# Fitting a helical minibinder to a Schistosoma Rho-GAP protein

How can a small protein cover a surface rich in leucine, isoleucine and phenylalanine while accommodating the polar and charged groups among them? That is the problem at this largely helical site on a Rho-GAP domain-containing protein from Schistosoma.

Target sequence: MILFIIFIIIDNYSLNSEKWSLEVLTGALKLFFRELKEPLITFKIYPEVDQLLGDNDIAPDLKVIRMRELINSMPVPHINTSRIFFHHLYRVMQLSSINQMHSYNLAIVFGPSLIWPEVESVAYRALKSVQVPCIEYLLTHVEEIFGPVTPPPVIS

Starting 68-residue minibinder: MSKEEEDIKFLKTFIKDFIEYLLKNAEKFGLDIDDPEDVAVGFIMFLNYLLNTDPSKYLRVLKIMKDS

In silico complex, binder last:
Amino acid sequence: MILFIIFIIIDNYSLNSEKWSLEVLTGALKLFFRELKEPLITFKIYPEVDQLLGDNDIAPDLKVIRMRELINSMPVPHINTSRIFFHHLYRVMQLSSINQMHSYNLAIVFGPSLIWPEVESVAYRALKSVQVPCIEYLLTHVEEIFGPVTPPPVIS
Amino acid sequence: MSKEEEDIKFLKTFIKDFIEYLLKNAEKFGLDIDDPEDVAVGFIMFLNYLLNTDPSKYLRVLKIMKDS
């Protein structure tokens, strides 16, 4: 991972613009999450997350409790990284009045990098229907799922 | 310079800034730069740093990623 990023920087002394397309650079930014062995929202909980999001009969306060339980059933590194990332995104949303980075826009940007199914099948076309709603739901309920948002230490 | 060329130059600088941030701070935060999980944590920490110090830069990155 870091070697790929170093190659991008070193190759800055080469002015061959075709290697530096916007798609290559935006793809490199997404690699920080995709180089994990599996998505941040793990394969194991993916089917249960999908089912819970589609359950419109469950009471809303029970739904958020069950989502919190699913998130907390993941391996500790996935829980901890999800907490710091969703706390971060919550802070970004606090600036939404001046930046248009509402929960939907952030879910579009990051969803494909944070959750995907283990098996790419004929249902791959429905992938967007889980990725965006999942991230949007988590962003709507950050403190209920991941705990209270505390300011990070200032590092100058 | 076209809009796309400006965005490319901007993203190259952003990636360079992240690598410098990670290398400068990895030991201090106990991050192993050869571990992909730790690099992801370092990236999140960098995004938090930018949100506090230069939010317009970070928001520009988000807009470029959304539009791509």
């Amino acid at each position: 991972m870091i070697l790929f990023i170093i190659f991008i920087i070193i190759d800055n002394y080469s002015l061959n613009s075709e290697k530096w397309s916007l798609e290559v650079l935006t793809g490199a930014l997404k690699l920080f999450f995709r180089e994990l062995k599996e998505p941040l929202i793990t394969f194991k909980i993916y089917p249960e997350v999908d089912q819970l999001l589609g359950d419109n009969d469950i009471a809303p306060d029970l739904k958020v409790i069950r989502m919190r339980e699913l998130i907390n059933s993941m391996p500790v590194p996935h829980i901890n990284t999800s907490r710091i990332f969703f706390h971060h995104l919550y802070r970004v949303m606090q600036l939404s009045s001046i930046n248009q980075m509402h929960s939907y826009n952030l879910a579009i940007v990051f969803g494909p990098s944070l959750i995907w199914p283990e098996v790419e099948s004929v249902a791959y076309r429905a992938l967007k229907s889980v990725q965006v709603p999942c991230i949007e739901y988590l962003l709507t309920h950050v403190e209920e799922i991941f705990g209270p948002v505390t300011p990070p230490p200032v590092i100058s | 310079m076209s809009k796309e060329e400006e965005d490319i130059k901007f993203l190259k600088t952003f990636i360079k800034d992240f690598i410098e941030y990670l290398l400068k701070n990895a030991e201090k935060f106990g991050l192993d730069i050869d571990d992909p999980e730790d690099v992801a944590v370092g990236f999140i920490m960098f995004l938090n740093y930018l949100l506090n110090t230069d939010p317009s830069k970070y928001l520009r990155v988000l807009k470029i990623m959304k539009d791509s």

Nothing here is measured in a lab: the structures are computed, and each effect is judged from the modelled interface. Each trial mutates the incumbent, the best design so far. Residues belong to the binder unless marked as the target's.

## Trial 1

Does the L51H variant lose affinity for the target?

Prediction: Yes, much affinity is lost. On helix 2, L51 nestles against target H88, R91, V92 and L95, whereas histidine keeps only target V92. A flat, polar ring probably fits this patch less well than a branched hydrocarbon.

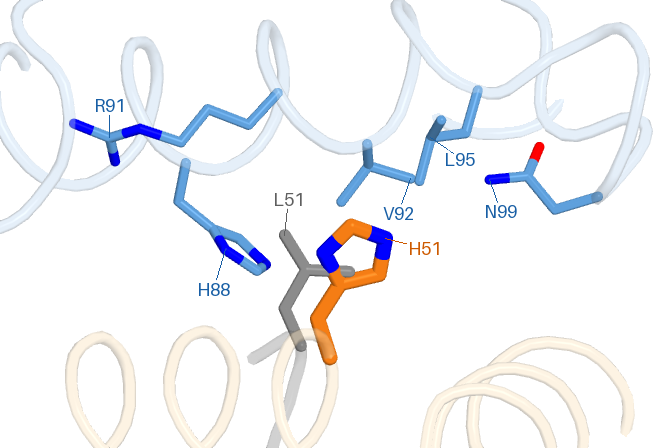
L51H beside target H88, R91, V92 and L95, with the old side chain gray, the new one orange and target residues blue. Here and below, any dashes link polar atoms that lie close in one sampled model; the discussion ignores those that don't recur across predictions.

## Trial 2

Is L23V+N25S+N48Y+K66T affinity-enhancing, affinity-reducing or affinity-neutral?

Prediction: Strongly affinity-reducing, with no reliable binding arrangement. In the incumbent, N48 on helix 2 hydrogen-bonds to target H88, and K66 on helix 3 lies against target N105 and V109. L23 and N25 make no lasting contact. A bulky tyrosine may disrupt the hydrogen bond, but no mutation can be singled out.

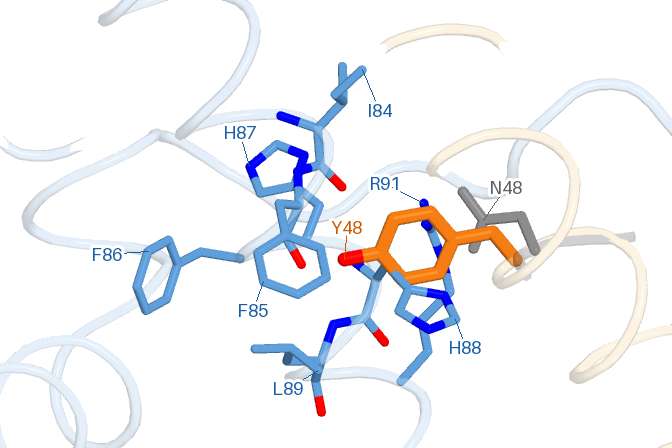
N48Y overlaid on the earlier design's pose, near target I84, H88 and R91.

## Trial 3

Is the I44F version a better binder than the incumbent?

Prediction: No, it is a far poorer binder. I44 on helix 2 sits among target F33, I84 and F85. Phenylalanine trades target F33 for target H88, which in turn loses its packing against binder L47 and N48. Despite new contacts elsewhere, the larger ring appears to crowd its neighbours.

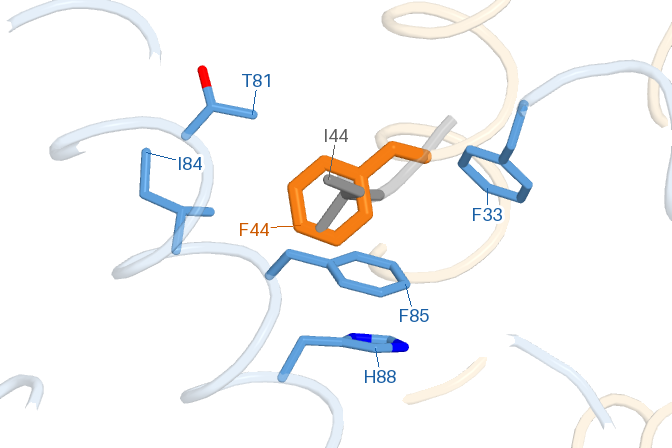
I44F among target F33, I84, F85 and H88.

## Trial 4

Does L11K+L23M+Y49F+Y58W bind less well than the incumbent?

Prediction: Yes, far less well, and its placement is uncertain. L11 on helix 1 normally meets target L25, and Y58 on helix 3 hydrogen-bonds to target H88, while L23 and Y49 lack consistent target partners. Burying a charge or losing the hydrogen-bonding hydroxyl could each contribute.

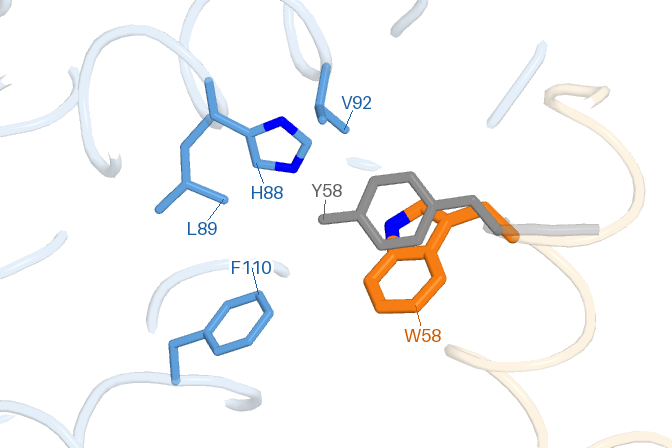
Y58W overlaid on the earlier pose, near target H88, V92 and F110.

## Trial 5

Does Y58P strengthen the binder's hold on the target?

Prediction: No, binding gets much weaker, and no convincing complex emerges. Proline removes both the ring resting on target H88 and V92 and the hydroxyl available to that histidine. It may also distort helix 3.

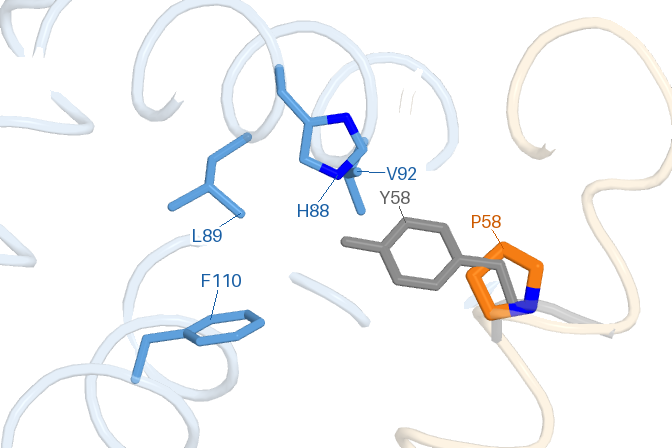
Y58P superimposed on the earlier pose, beside target H88 and V92.

## Trial 6

Does K16M+L47K+Y49D+L62M lose affinity?

Prediction: Yes, a great deal, and the binder cannot be placed reliably. Beforehand, L47 on helix 2 contacts target H88, and L62 on helix 3 contacts target M101 and F110. K16 only grazes target I9, and Y49 has no regular target partner. New charges on helix 2 are a plausible but unisolated cause.

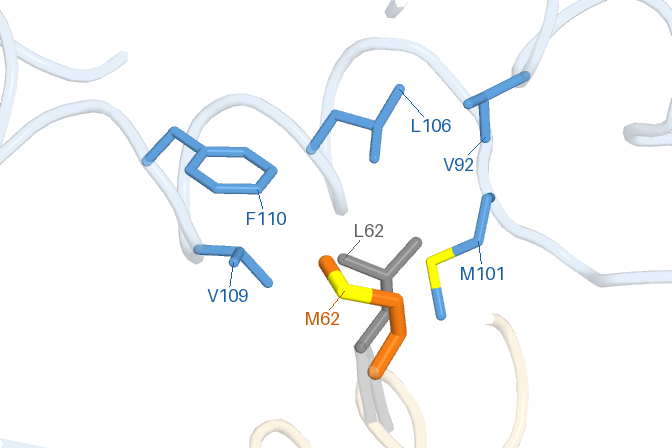
L62M overlaid on the earlier pose, near target M101, L106 and F110.

## Trial 7

Does K63R count as affinity-enhancing, affinity-reducing or affinity-neutral?

Prediction: Affinity-neutral. On helix 3, arginine settles against target M101, which lysine only brushes. The fuller contact brings no clear benefit, so K63 stays.

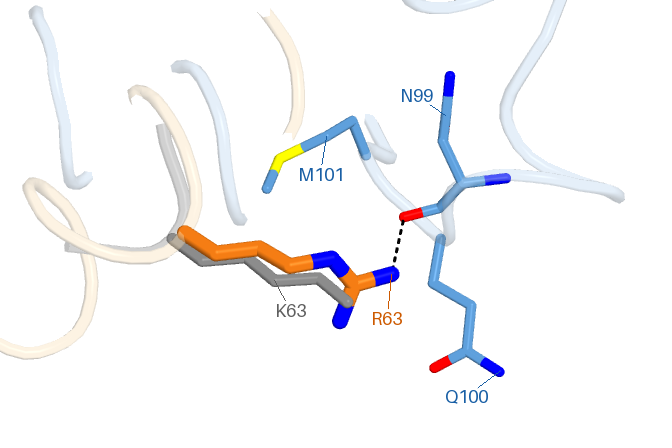
K63R beside target N99, Q100 and M101.

## Trial 8

Would the L59F version be a better binder than the incumbent?

Prediction: Yes, it is the better binder. L59 on helix 3 touches target N99, and phenylalanine keeps that contact while reaching target L95. The broader ring probably covers more nonpolar surface, outweighing the lost contact between P36 and target E35. L59F is carried forward.

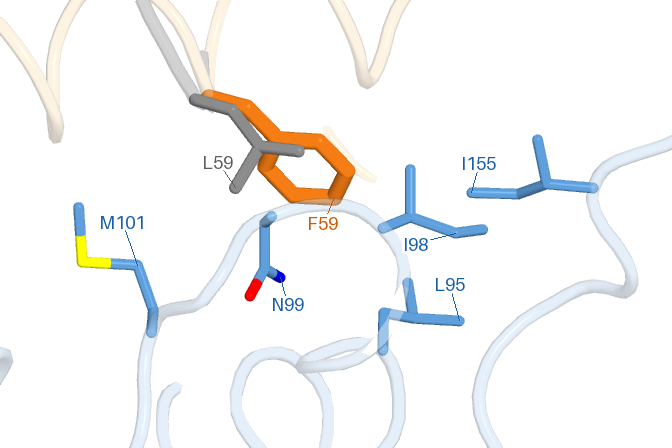
L59F near target L95, I98 and N99.

## Trial 9

Does the I15L variant bind less well than the incumbent?

Prediction: No, it binds better. On helix 1, isoleucine meets target L29, while leucine also reaches target I10 and F32. K12 gains contact with target Y13 too. Moving the branch point away from the backbone seems to suit this hydrophobic patch, and I15L joins the incumbent.

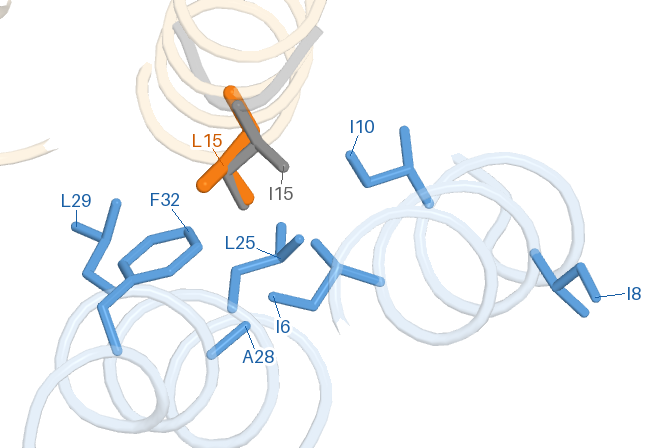
I15L among target I10, L29 and F32.

## Trial 10

Does L22K+D34Q+A40T+L47D tighten the binder's hold?

Prediction: No, binding gets far weaker. Position 22 on helix 1 loses target L3, and loop position 34 loses its hydrogen bond to the backbone of target M1. On helix 2, T40 keeps target F33 and adds a hydrogen bond to the backbone of target F32, while D47 stays against target H88. The lost contacts and the cost of stripping water from aspartate may outweigh the gains.

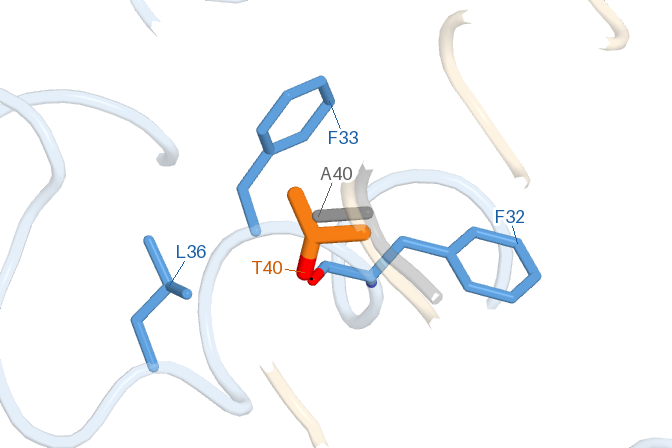
A40T beside target F32, F33 and L36.

## Trial 11

Does the T13S variant lose affinity?

Prediction: No, affinity is preserved. Neither side chain consistently engages the target from this helix 1 position, which probably explains the tolerance, although A40 slips away from target F33. The incumbent keeps T13.

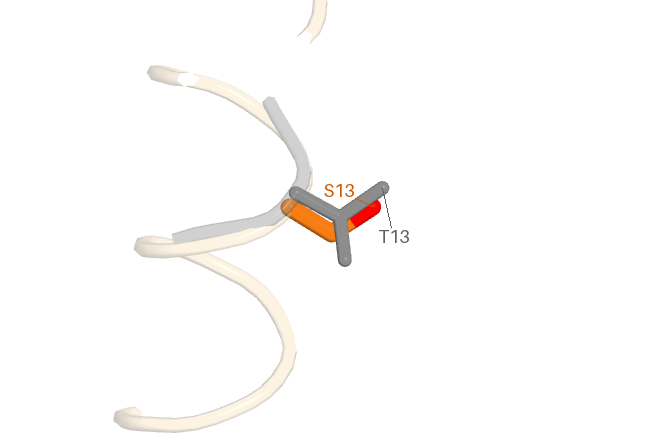
T13S, with no target residue close enough to draw.

## Trial 12

How would you categorise I8K+I19V+L51I+S68W: affinity-enhancing, affinity-reducing or affinity-neutral?

Prediction: Sharply affinity-reducing, with no trustworthy bound structure. In the incumbent, I8 and I19 on helix 1 cover target L22, L25 and F7 between them, L51 meets target H88, R91 and V92, and terminal S68 skims target T26. Lysine among leucines looks unfavourable, though any of these mutations could contribute.

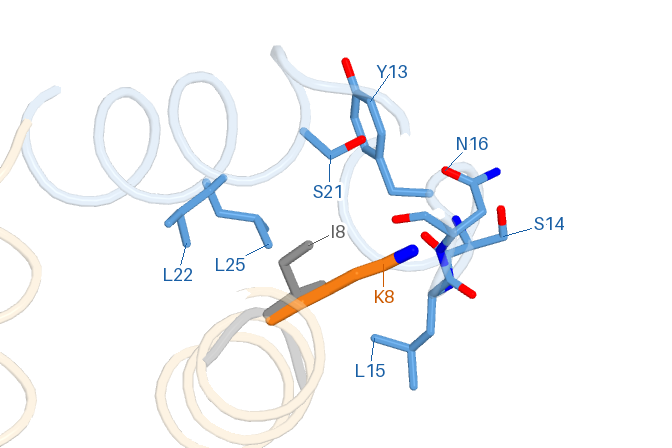
I8K overlaid on the earlier pose, near target S21, L22 and L25.

## Trial 13

Is the L11H version a better binder than the incumbent?

Prediction: No, it is a much poorer binder. L11 rests on target L25, but with histidine the binder finds no dependable position. A polar ring is probably hard to accommodate among the target's leucines.

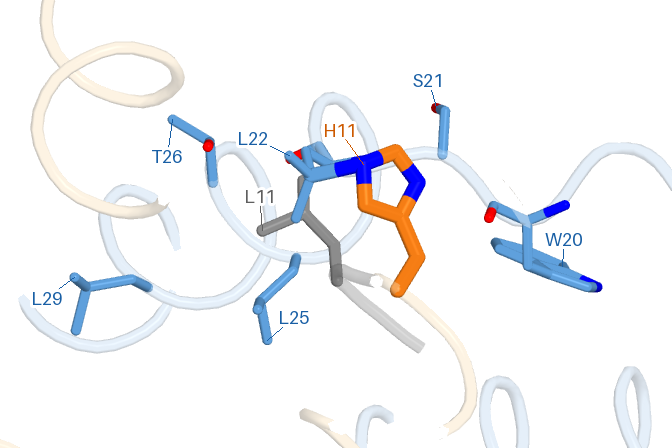
L11H near target L22, L25 and L29.

## Trial 14

Does E4D bind the target less well than the incumbent?

Prediction: No, about as well. Early in helix 1, E4 leans on target L22, which the shorter aspartate hardly reaches. That contact seems to matter little, and E4 stays.

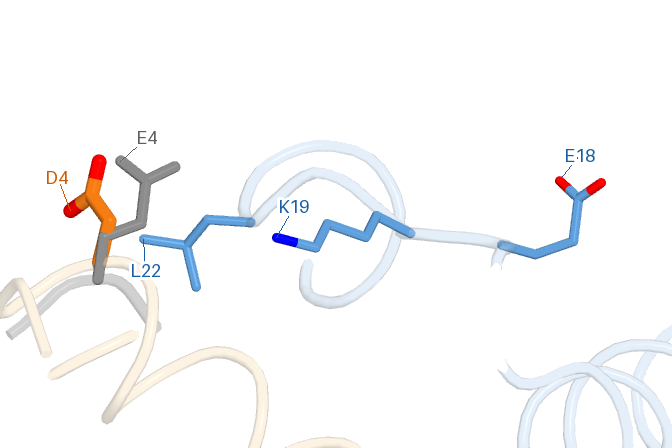
E4D near target E18, K19 and L22.

## Trial 15

Does L11T strengthen the binder's hold?

Prediction: No, binding stays roughly where it was. Threonine keeps target L25 and adds target L29. Among other shifts, S68 gains a hydrogen bond to target T26 and V39 loses target I2. A compact, methyl-bearing side chain apparently fits where histidine does not, but the mutation is not retained.

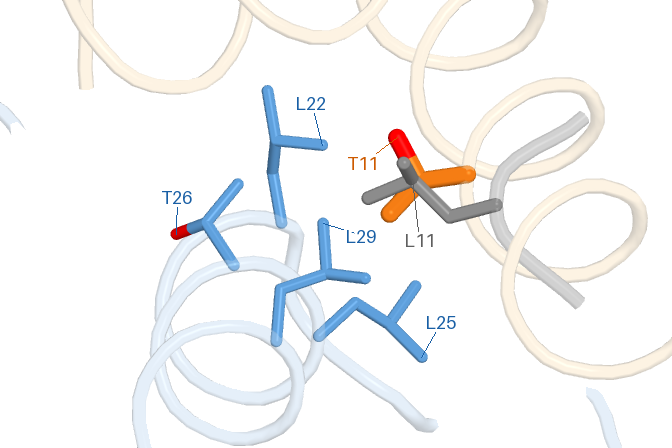
L11T beside target L25, T26 and L29.

## Trial 16

Does L11R+K12M+F43N+I64V lose affinity?

Prediction: Yes, the loss is large, and the bound arrangement is unresolved. Arginine replaces the leucine facing target L25, and asparagine removes the helix 2 ring lying against target F32 and F33. Either could spoil hydrophobic packing. Also replaced are K12, which meets target I10, Y13 and L25, and I64, which makes only glancing contact, so the cause remains open.

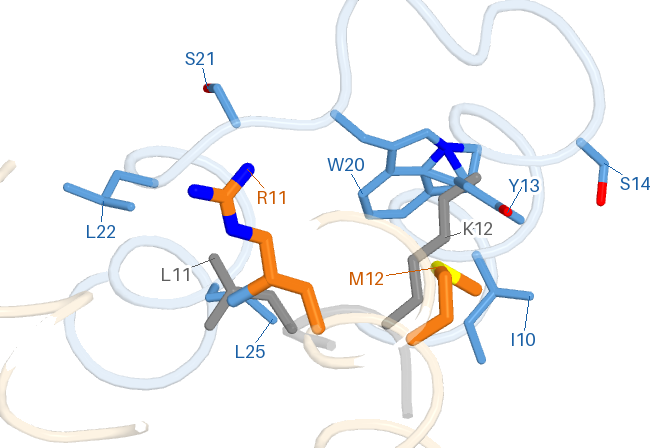
K12M and L11R near target I10, Y13, L22 and L25.

## Trial 17

Is L15V+P36W+V41W+I64W affinity-enhancing, affinity-reducing or affinity-neutral?

Prediction: Heavily affinity-reducing, with no credible placement. Valine shortens the side chain reaching target I10, L29 and F32. Tryptophans replace V41, which meets target T81 and I84 from helix 2, and the lightly engaged P36 and I64. Lost reach and added bulk may both matter.

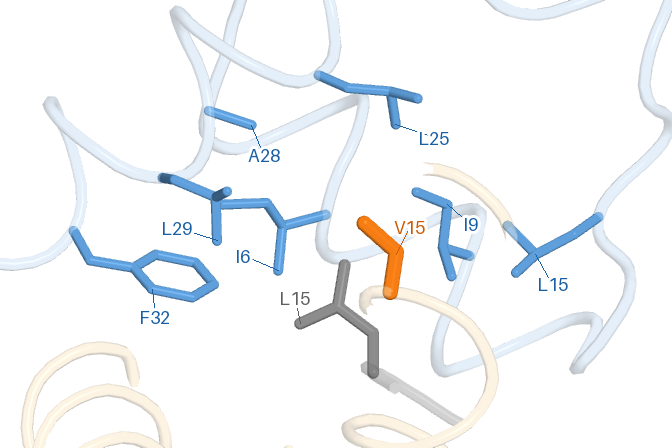
L15V near target I6, L29 and F32.

## Trial 18

Is K12I+F43Y+N48D+K66E a better binder than the incumbent?

Prediction: Yes, it is the better binder, and all four mutations are kept. I12 retains target I10, Y13 and L25 but gives up lysine's hydrogen bond to the backbone of target Y13. Y43 preserves the aromatic contact with target F32 and F33.

D48 keeps the hydrogen bond to target H88 and adds a salt bridge to target R91. E66 leaves target M101, stays against target N105 and V109, and gains a hydrogen bond to that asparagine. Better polar pairing may explain the improvement, although no mutation is tested alone.

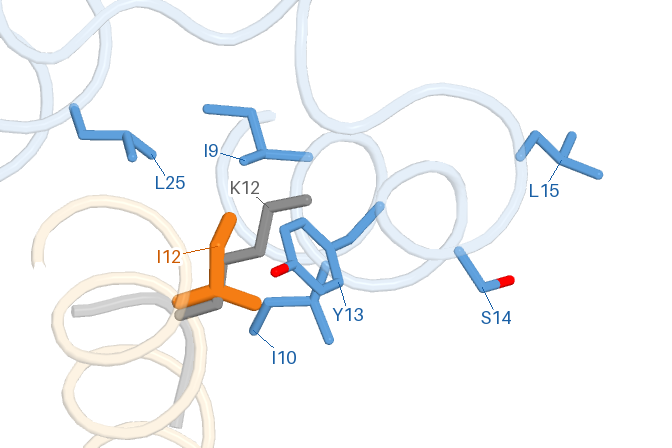
K12I beside target I10, Y13 and L25.

## The resulting design

The best design overall carries K12I+I15L+F43Y+N48D+L59F+K66E. Its interface is modelled with confidence, and it is predicted to bind far better than the start.

Final sequence: MSKEEEDIKFLITFLKDFIEYLLKNAEKFGLDIDDPEDVAVGYIMFLDYLLNTDPSKYFRVLKIMEDS

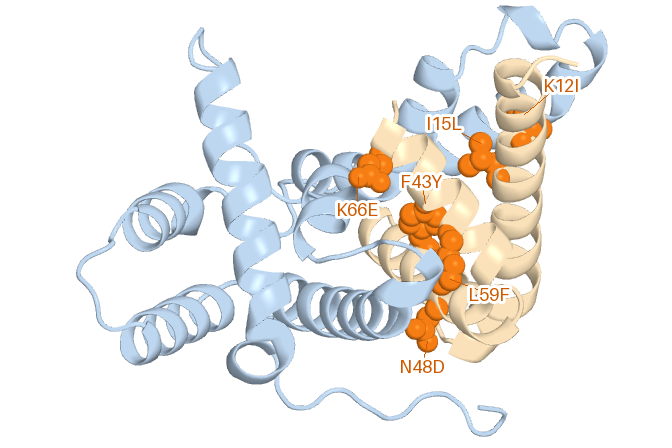
The final complex, with the target pale blue, the binder pale orange and side chains that differ from the start as orange spheres.

## What this target wants from a binder

The predictions favour a closely fitted hydrophobic face. On helix 1, aliphatic side chains at 8, 11, 12 and 15 cover the region around target L22, L25, L29 and F32. Leucine is preferred to isoleucine at 15, and threonine is tolerated at 11. Helix 2 suits an aromatic ring at 43, isoleucine at 44 and leucine at 51. Helix 3 benefits from phenylalanine at 59 beside target L95, with L62 and M65 covering target F110 and V109.

The favoured polar groups have specific partners: Y58 and D48 with target H88, D48 with target R91, and E66 with target N105. Support for the two acids comes only from a combined trial.

The predictions argue against histidine at 11 or 51, phenylalanine at 44 and proline at 58. Combined trials also suggest, less firmly, avoiding charges at the hydrophobic positions 8, 11, 22 and 47. Conservative changes at 4, 13 and 63 are expected to make little difference.